The surface this nanobody covers is made of a helix near the start of the target chain, several strands and their neighbouring loops. The target is an SH3 domain-containing protein from Pseudomonadota, possibly just one domain of it.

Target sequence: MSAIIKSFLAKYKLTNLAAALVWVVLPLTAQADSGHQAQTNKDAIVRSCPNRLCPVVQTLPKGIKFSWVLAKNGFVNIADSTLWVATTDIK

Starting nanobody: EVQLVESGGGLVQPGGSLRLSCVGSGRTSGIFYTGWYRQAPGQEPEFLARIFSLGSTDYADSVKGRFTISRDLAKSTVYLQMDYLKPEDTAVYYCNAFFLSGPGNAWGQGTQVTVSS

A model of the two together, with the target as the first chain:
């Protein structure tokens, strides 16, 4: 819980700094291979939960790429977020 | 790289107000939303508010009506106006920016808000 957020904060803060200094060593491992890629095939609706009745927060134009690892109810979760896009809006 | 710097925290009496600022520098293009979280000791982090790139806003129920998120695009700054503060609002407040493409999330260092008489 708070350790997850602290770990997340430390990872991104250290990665931002370390990428300037330690680019060669650690961030190269596996993160590019850990998720799926999607690209919007139309103007895609972004929602706050994985349901077509969930609030719309914004739209994405066609052709926008993003990573995902979680899928639920015909939606995929934009990686590292609480946001969801219907699978019918992506390819 | 993007860097986020929070300011405006401090000690305030119950019922008082504070305005937090989050100044972005570096690569700020491509931010999908900017938001605020807080964490008190021994507690899980709590989402407060965010403002999306096209201007829509989203608030946690616990702060609706007391907190207002806004921005000044010319200054690359996002604000959190906090009104009628309570001791329960005591926490470290973090600014966050989210990108659809890596690095995903960027975070500021946090600013302490203490509400005490």
């Amino acid at each position: 819980m708070s350790a997850i957020i602290k770990s997340f904060l430390a990872k991104y803060k250290l990665t931002n700094l370390a990428a300037a200094l330690v680019w060669v060593v650690l961030p190269l491992t596996a993160q590019a291979d850990s998720g799926h890629q999607a690209q919007t095939n139309k103007d895609a609706i972004v929602r706050s939960c994985p349901n077509r009745l969930c609030p719309v927060v914004q739209t994405l134009p066609k052709g926008i790429k993003f990573s995902w690892v979680l899928a639920k109810n015909g939606f995929v979760n934009i990686a590292d977020s609480t946001l969801w896009v219907a699978t019918t809006d992506i390819k | 790289e993007v860097q986020l710097v929070e300011s405006g925290g401090g000690l305030v009496q119950p019922g008082g107000s504070l305005r937090l600022s989050c100044v972005g520098s570096g690569r700020t293009s491509g931010i999908f939303y900017t938001g605020w979280y807080r964490q008190a000791p021994g507690q899980e982090p709590e989402f407060l508010a965010r403002i999306f790139s096209l201007g829509s806003t989203d608030y946690a129920d616990s702060v609706k009506g007391r907190f207002t998120i806004s921005r000044d695009l010319a200054k690359s700054t996002v604000y959190l106006q906090m009104d009628y503060l309570k001791p329960e609002d005591t926490a470290v407040y973090y600014c966050n920016a989210f990108f659809l493409s890596g690095p995903g999330n960027a975070w500021g260092q946090g600013t302490q808000v203490t509400v005490s008489s």

All structures and binding effects described here are computed, and none has been measured. Residues are numbered sequentially along each chain, without an antibody numbering scheme. Every swap is in the binder, and each variant is built from and compared with the best design so far, initially the starting nanobody.

In CDR2, F52 packs against target V57 and L83, and S56 hydrogen-bonds to the backbone of target V57. True or false: with F52V and S56Y together, predicted binding weakens?

Result: True, it weakens, and no reliable pose emerges. Valine may be too short to replace the ring, or tyrosine may fit poorly; the pair cannot be separated.

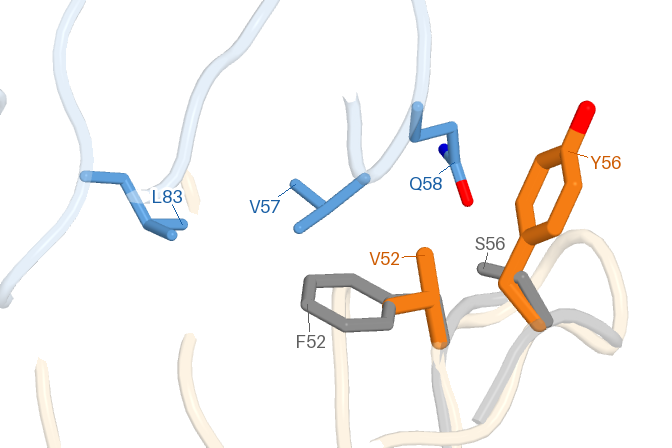
F52V and S56Y near target V57, Q58 and L83, with old side chains gray, new ones orange and target residues blue. Throughout, dashed lines are the polar contacts of just the one model drawn; only those that persist from model to model count as bonds in the text.

S53 in CDR2 hydrogen-bonds to target Q58 through both backbone and side chain. How does predicted binding shift, if at all, with S53P?

Result: It shifts downward, and the binder's placement becomes uncertain. Proline restricts the backbone and lacks an amide hydrogen, so it may distort the loop facing Q58.

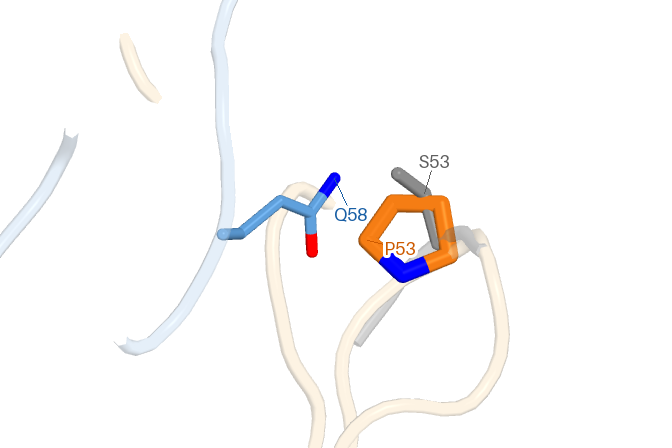
S53P beside target Q58.

F32 in CDR1 rests against target V46, Q58, L60 and L83. In which direction would you expect F32L to move affinity?

Result: Downward; predicted affinity drops, with no dependable model of the complex. Leucine is hydrophobic too, but probably cannot fill this largely nonpolar patch as a broad ring does.

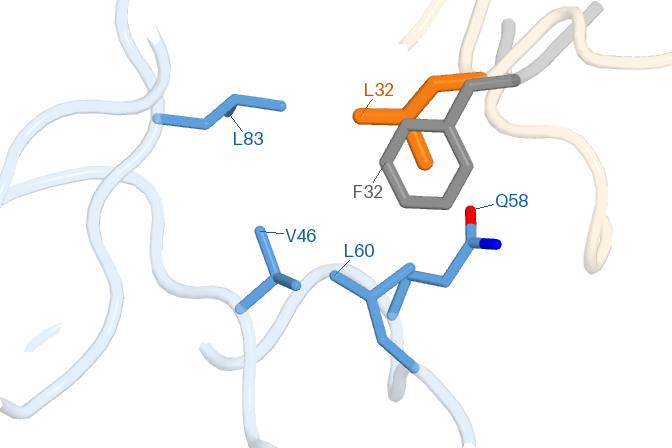
F32L among target V46, Q58, L60 and L83.

F32T replaces the same ring, with the same target neighbours, by threonine. True or false: this variant is predicted to bind less well?

Result: True, and again the pose is unresolved. A short, partly polar side chain would likely leave the patch poorly covered.

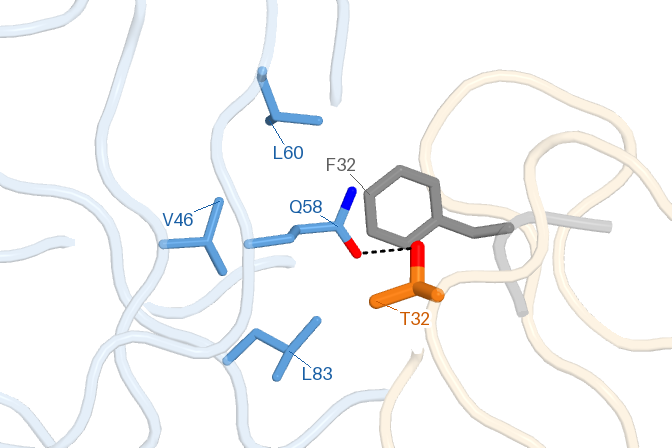
F32T among target V46, Q58, L60 and L83.

S53Y puts an aromatic ring in place of the serine that hydrogen-bonds to target Q58. Does modelled binding shift?

Result: It stays about the same, and the swap is not kept. Y53 packs against Q58 instead of hydrogen-bonding. The binder repositions, bringing its F52 against target Q58 and its W107 against target I5. Packing may offset the lost bonds, which suggests that proline's difficulty lies in backbone shape.

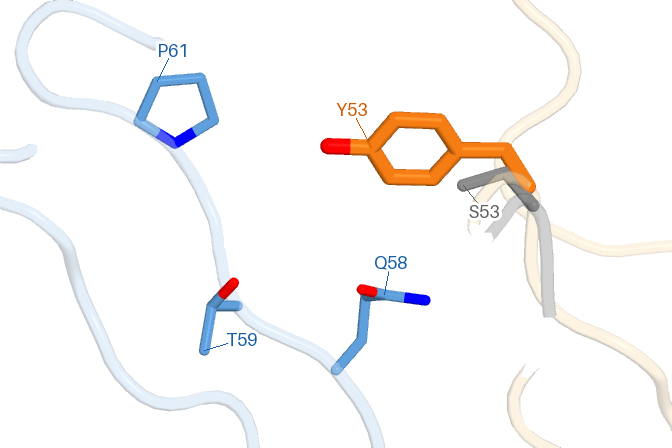
S53Y near target Q58, T59 and P61.

The hydroxyl of S56 bonds to the backbone of target V57. Which way does S56K move predicted affinity?

Result: Upward; affinity likely rises, and this becomes the best design so far. K56 hydrogen-bonds to the backbone of target V56 and packs on target V57, plausibly because lysine offers a long nonpolar stem with a polar tip. The pose also moves: framework Y37 meets target I4, and framework Y94 meets target F8 and Y12. Binder S53 loses its backbone bond to target Q58, and binder W107 leaves target L9.

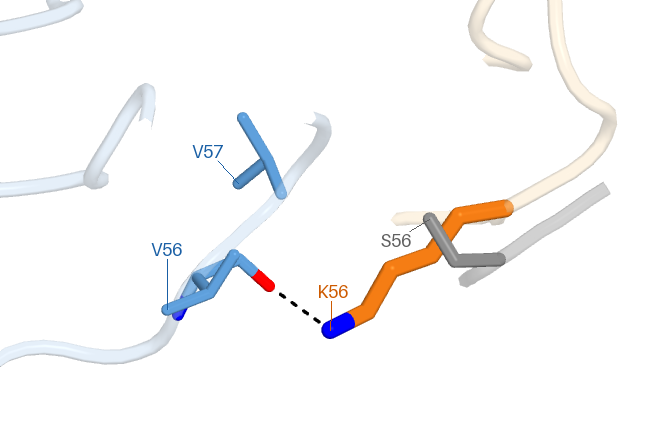
S56K beside target V56 and V57.

L100 in CDR3 sits against target L60 and I78. True or false: adding L100G lowers predicted binding?

Result: True, by a large margin, and no convincing pose is found. Glycine removes the hydrophobic side chain and makes the loop more flexible, either of which could be costly.

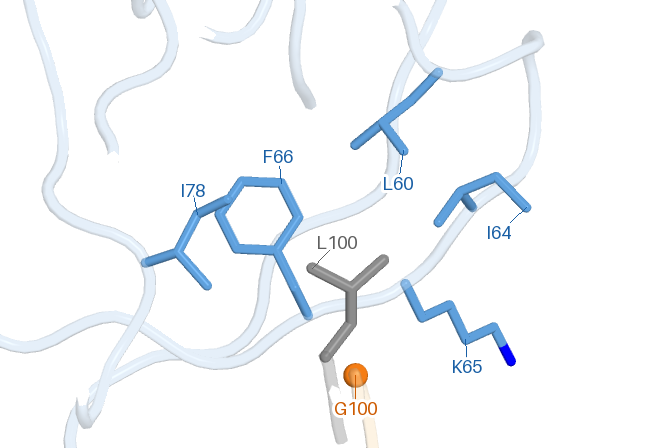
L100G near target L60, F66 and I78.

L54 in CDR2 packs on target Q58 and hydrogen-bonds to it through the backbone, while F98 in CDR3 lies against target I78, D80 and S81. How does predicted binding respond to L54D with F98L?

Result: It shifts strongly upward, and both swaps join S56K in the best design so far. D54 hydrogen-bonds to Q58 through its side chain, and L98 packs only on S81. In the altered pose, binder F32 trades target V46 and L83 for I78, binder R50 reaches target L83, and binder F52 reaches target Q58, while binder Y37 leaves target I4. Aspartate may suit the glutamine amide, and leucine may allow better seating, but this variant cannot divide the credit.

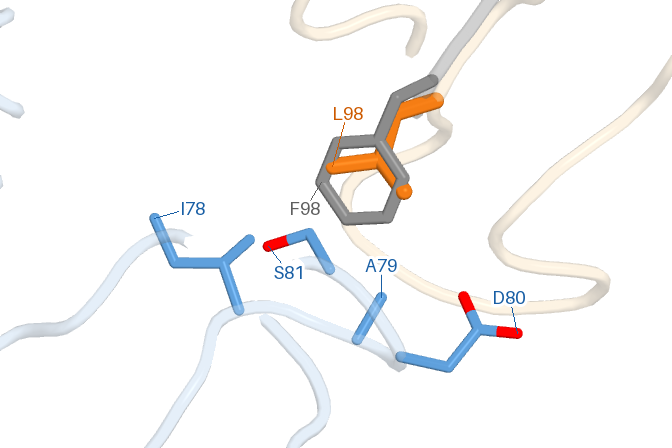
F98L near target I78, A79, D80 and S81.

D58 in the binder's CDR2 lies against target V57. Where would you expect D58F to take affinity?

Result: Downward; predicted affinity falls steeply, and the pose cannot be trusted. A ring might seem a natural partner for valine, and the contacts leave the loss unexplained.

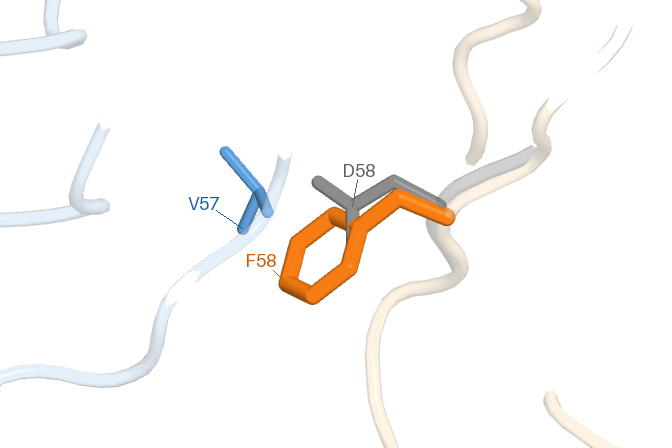
D58F beside target V57.

In CDR3, L98 packs on target S81, and G104 only grazes target A79 and D80. True or false: L98A with G104P reduces predicted binding?

Result: True, greatly, with no well-defined complex. Alanine could leave a gap, or proline could forbid a bend that glycine allows. Either or both may be responsible.

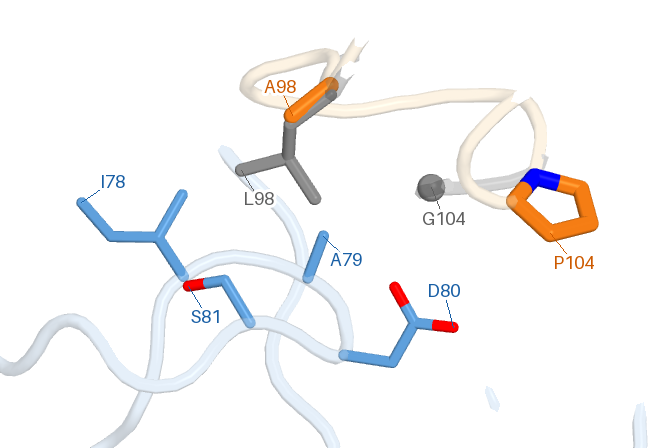
L98A and G104P near target I78, A79, D80 and S81.

F52 now contacts target V57, Q58 and L83. What shift, if any, is predicted for F52D?

Result: A large downward one, and the binder has no clear placement. Aspartate would put a charge between two hydrophobic residues. Both this and the earlier valine variant are consistent with a need for a large nonpolar side chain.

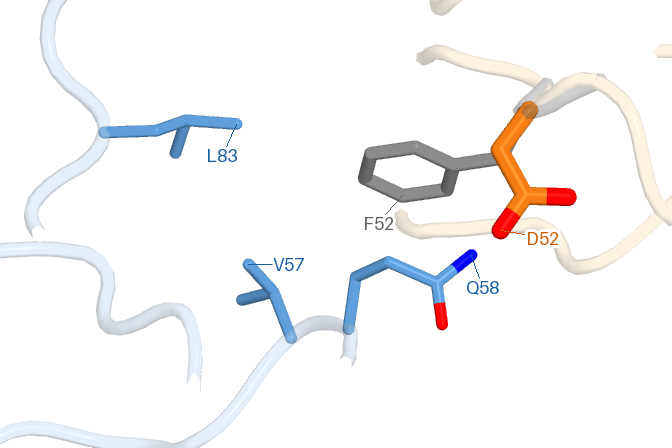
F52D near target V57, Q58 and L83.

F32 now lies against target Q58, L60 and I78. In this setting, which way does F32L move predicted affinity?

Result: Sharply downward. L32 keeps Q58 and I78 but misses L60. Binder R50, D54 and D58 lose their contacts with target L83, Q58 and V57 respectively, although binder G104 gains a backbone bond to target D80. The ring seems to help hold CDR2 against the target.

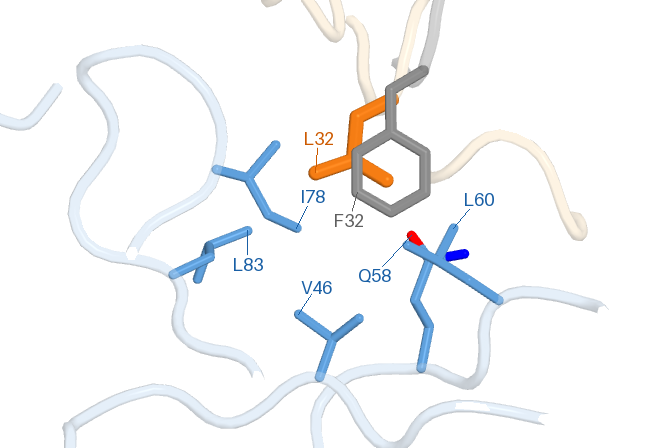
F32L among target V46, Q58, L60, I78 and L83.

F32T shortens the side chain that spans target Q58, L60 and I78. True or false: in this design, it is expected to weaken binding?

Result: True, markedly, and no credible pose remains. Threonine presumably offers too little nonpolar surface to bridge L60 and I78.

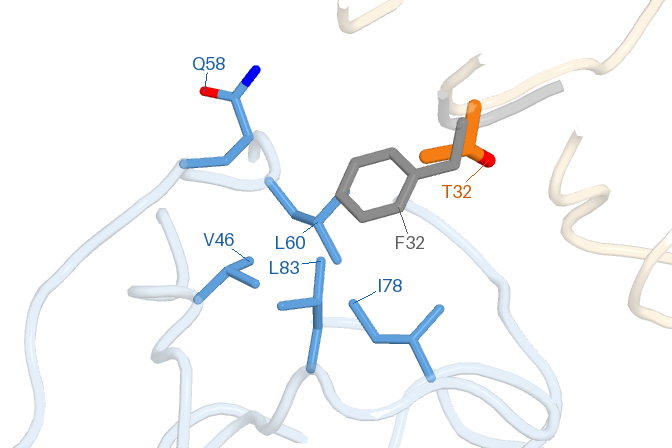
F32T among target V46, Q58, L60, I78 and L83.

Y33 in CDR1 leans on target L83. Does predicted binding change with Y33R?

Result: It shifts far downward, leaving the pose in doubt. A flexible, charged arginine is probably a poor substitute for a flat ring against leucine.

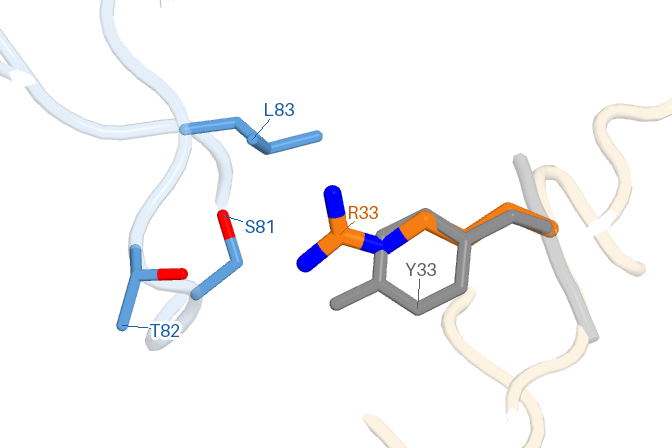
Y33R near target S81, T82 and L83.

G102 in CDR3 makes only glancing contact with target S67. What direction do you predict for affinity with G102Y?

Result: Upward; affinity likely rises, and G102Y enters the best design so far. Y102 packs on target S34, V69 and D80, and its backbone hydrogen-bonds to target S67. Binder G104 also gains a backbone bond to target D80. The ring appears to cover unused loop surface and may steady CDR3.

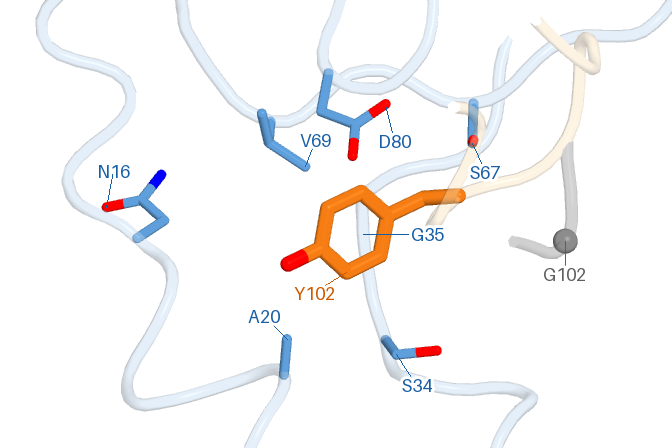
G102Y near target S34, S67, V69 and D80.

With Y102 present, F32 still touches target Q58, L60 and I78. True or false: F32L now lowers predicted binding?

Result: True, the modelled binding is weaker. L32 again misses L60, and binder R50, D54 and D58 lose the same contacts as before. The extra CDR3 contacts may cushion the loss, but they do not appear to replace the ring.

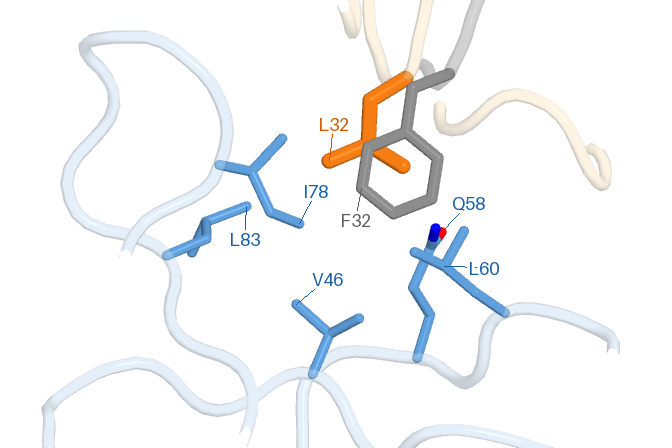
F32L near target V46, Q58, L60, I78 and L83.

L98 packs on target S81. How does predicted binding shift with L98F, which restores the starting residue while leaving D54 in place?

Result: It shifts strongly downward. F98 regains target I78 and D80, and binder L100 meets I78, but binder F32 loses it. The backbone bonds from binder L100 and Y102 to target S67 also disappear. The larger ring probably pushes CDR3 out of alignment with that strand. This isolates leucine's value at position 98 in this design, while the separate effect of D54 remains unknown.

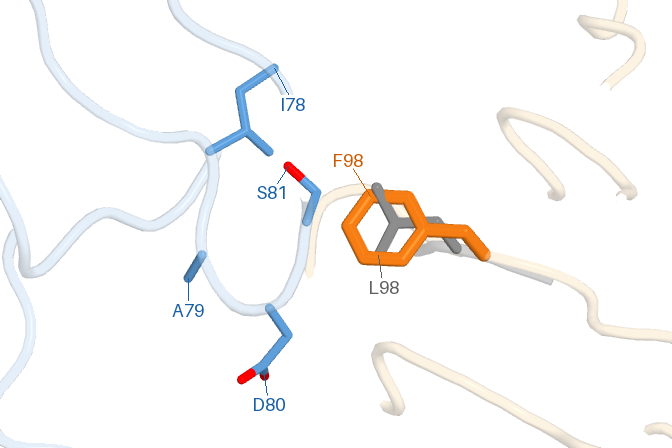
L98F near target I78, A79, D80 and S81.

The best design overall carries L54D, S56K, F98L and G102Y, and is predicted to bind far better than the start, with a confidently modelled interface.

Final nanobody: EVQLVESGGGLVQPGGSLRLSCVGSGRTSGIFYTGWYRQAPGQEPEFLARIFSDGKTDYADSVKGRFTISRDLAKSTVYLQMDYLKPEDTAVYYCNALFLSYPGNAWGQGTQVTVSS

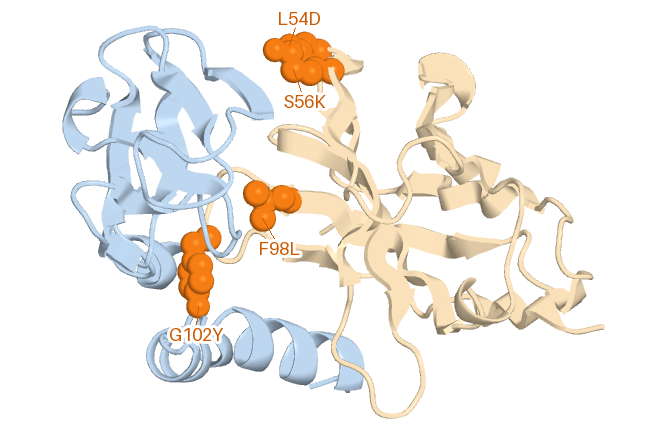
The whole final complex, with the target pale blue, the binder pale orange and side chains that differ from the start as orange spheres.

The predictions favor aromatic coverage of this target's hydrophobic strands and the adjoining loop: binder F32 against target L60 and I78, binder Y33 against target L83, and binder F52 against target V57 and L83. Nearby, they favor lysine at binder position 56, which finally rests on target Q58, and aspartate at binder position 58. Binder D54 supplies a hydrogen bond to target Q58, though it was never tested alone.

In CDR3, they favor leucine at 98, leucine at 100 packing on target F66, and tyrosine at 102 covering target S34, V69 and D80. This arrangement lets the loop's backbone bond to target S67, while binder G104 and N105 bond to target D80. Framework residues, including Y37, Q39, P45, Y94 and W107, cover the target helix from I4 to K11, but no variant tests them.

The predictions argue against smaller residues at binder position 32, a charge in place of the rings at 33 or 52, proline at 53, glycine at 100, and phenylalanine at 58 or 98. Added bulk looks useful where it covers open surface, and costly where it disturbs the bonds that align CDR3 with the target.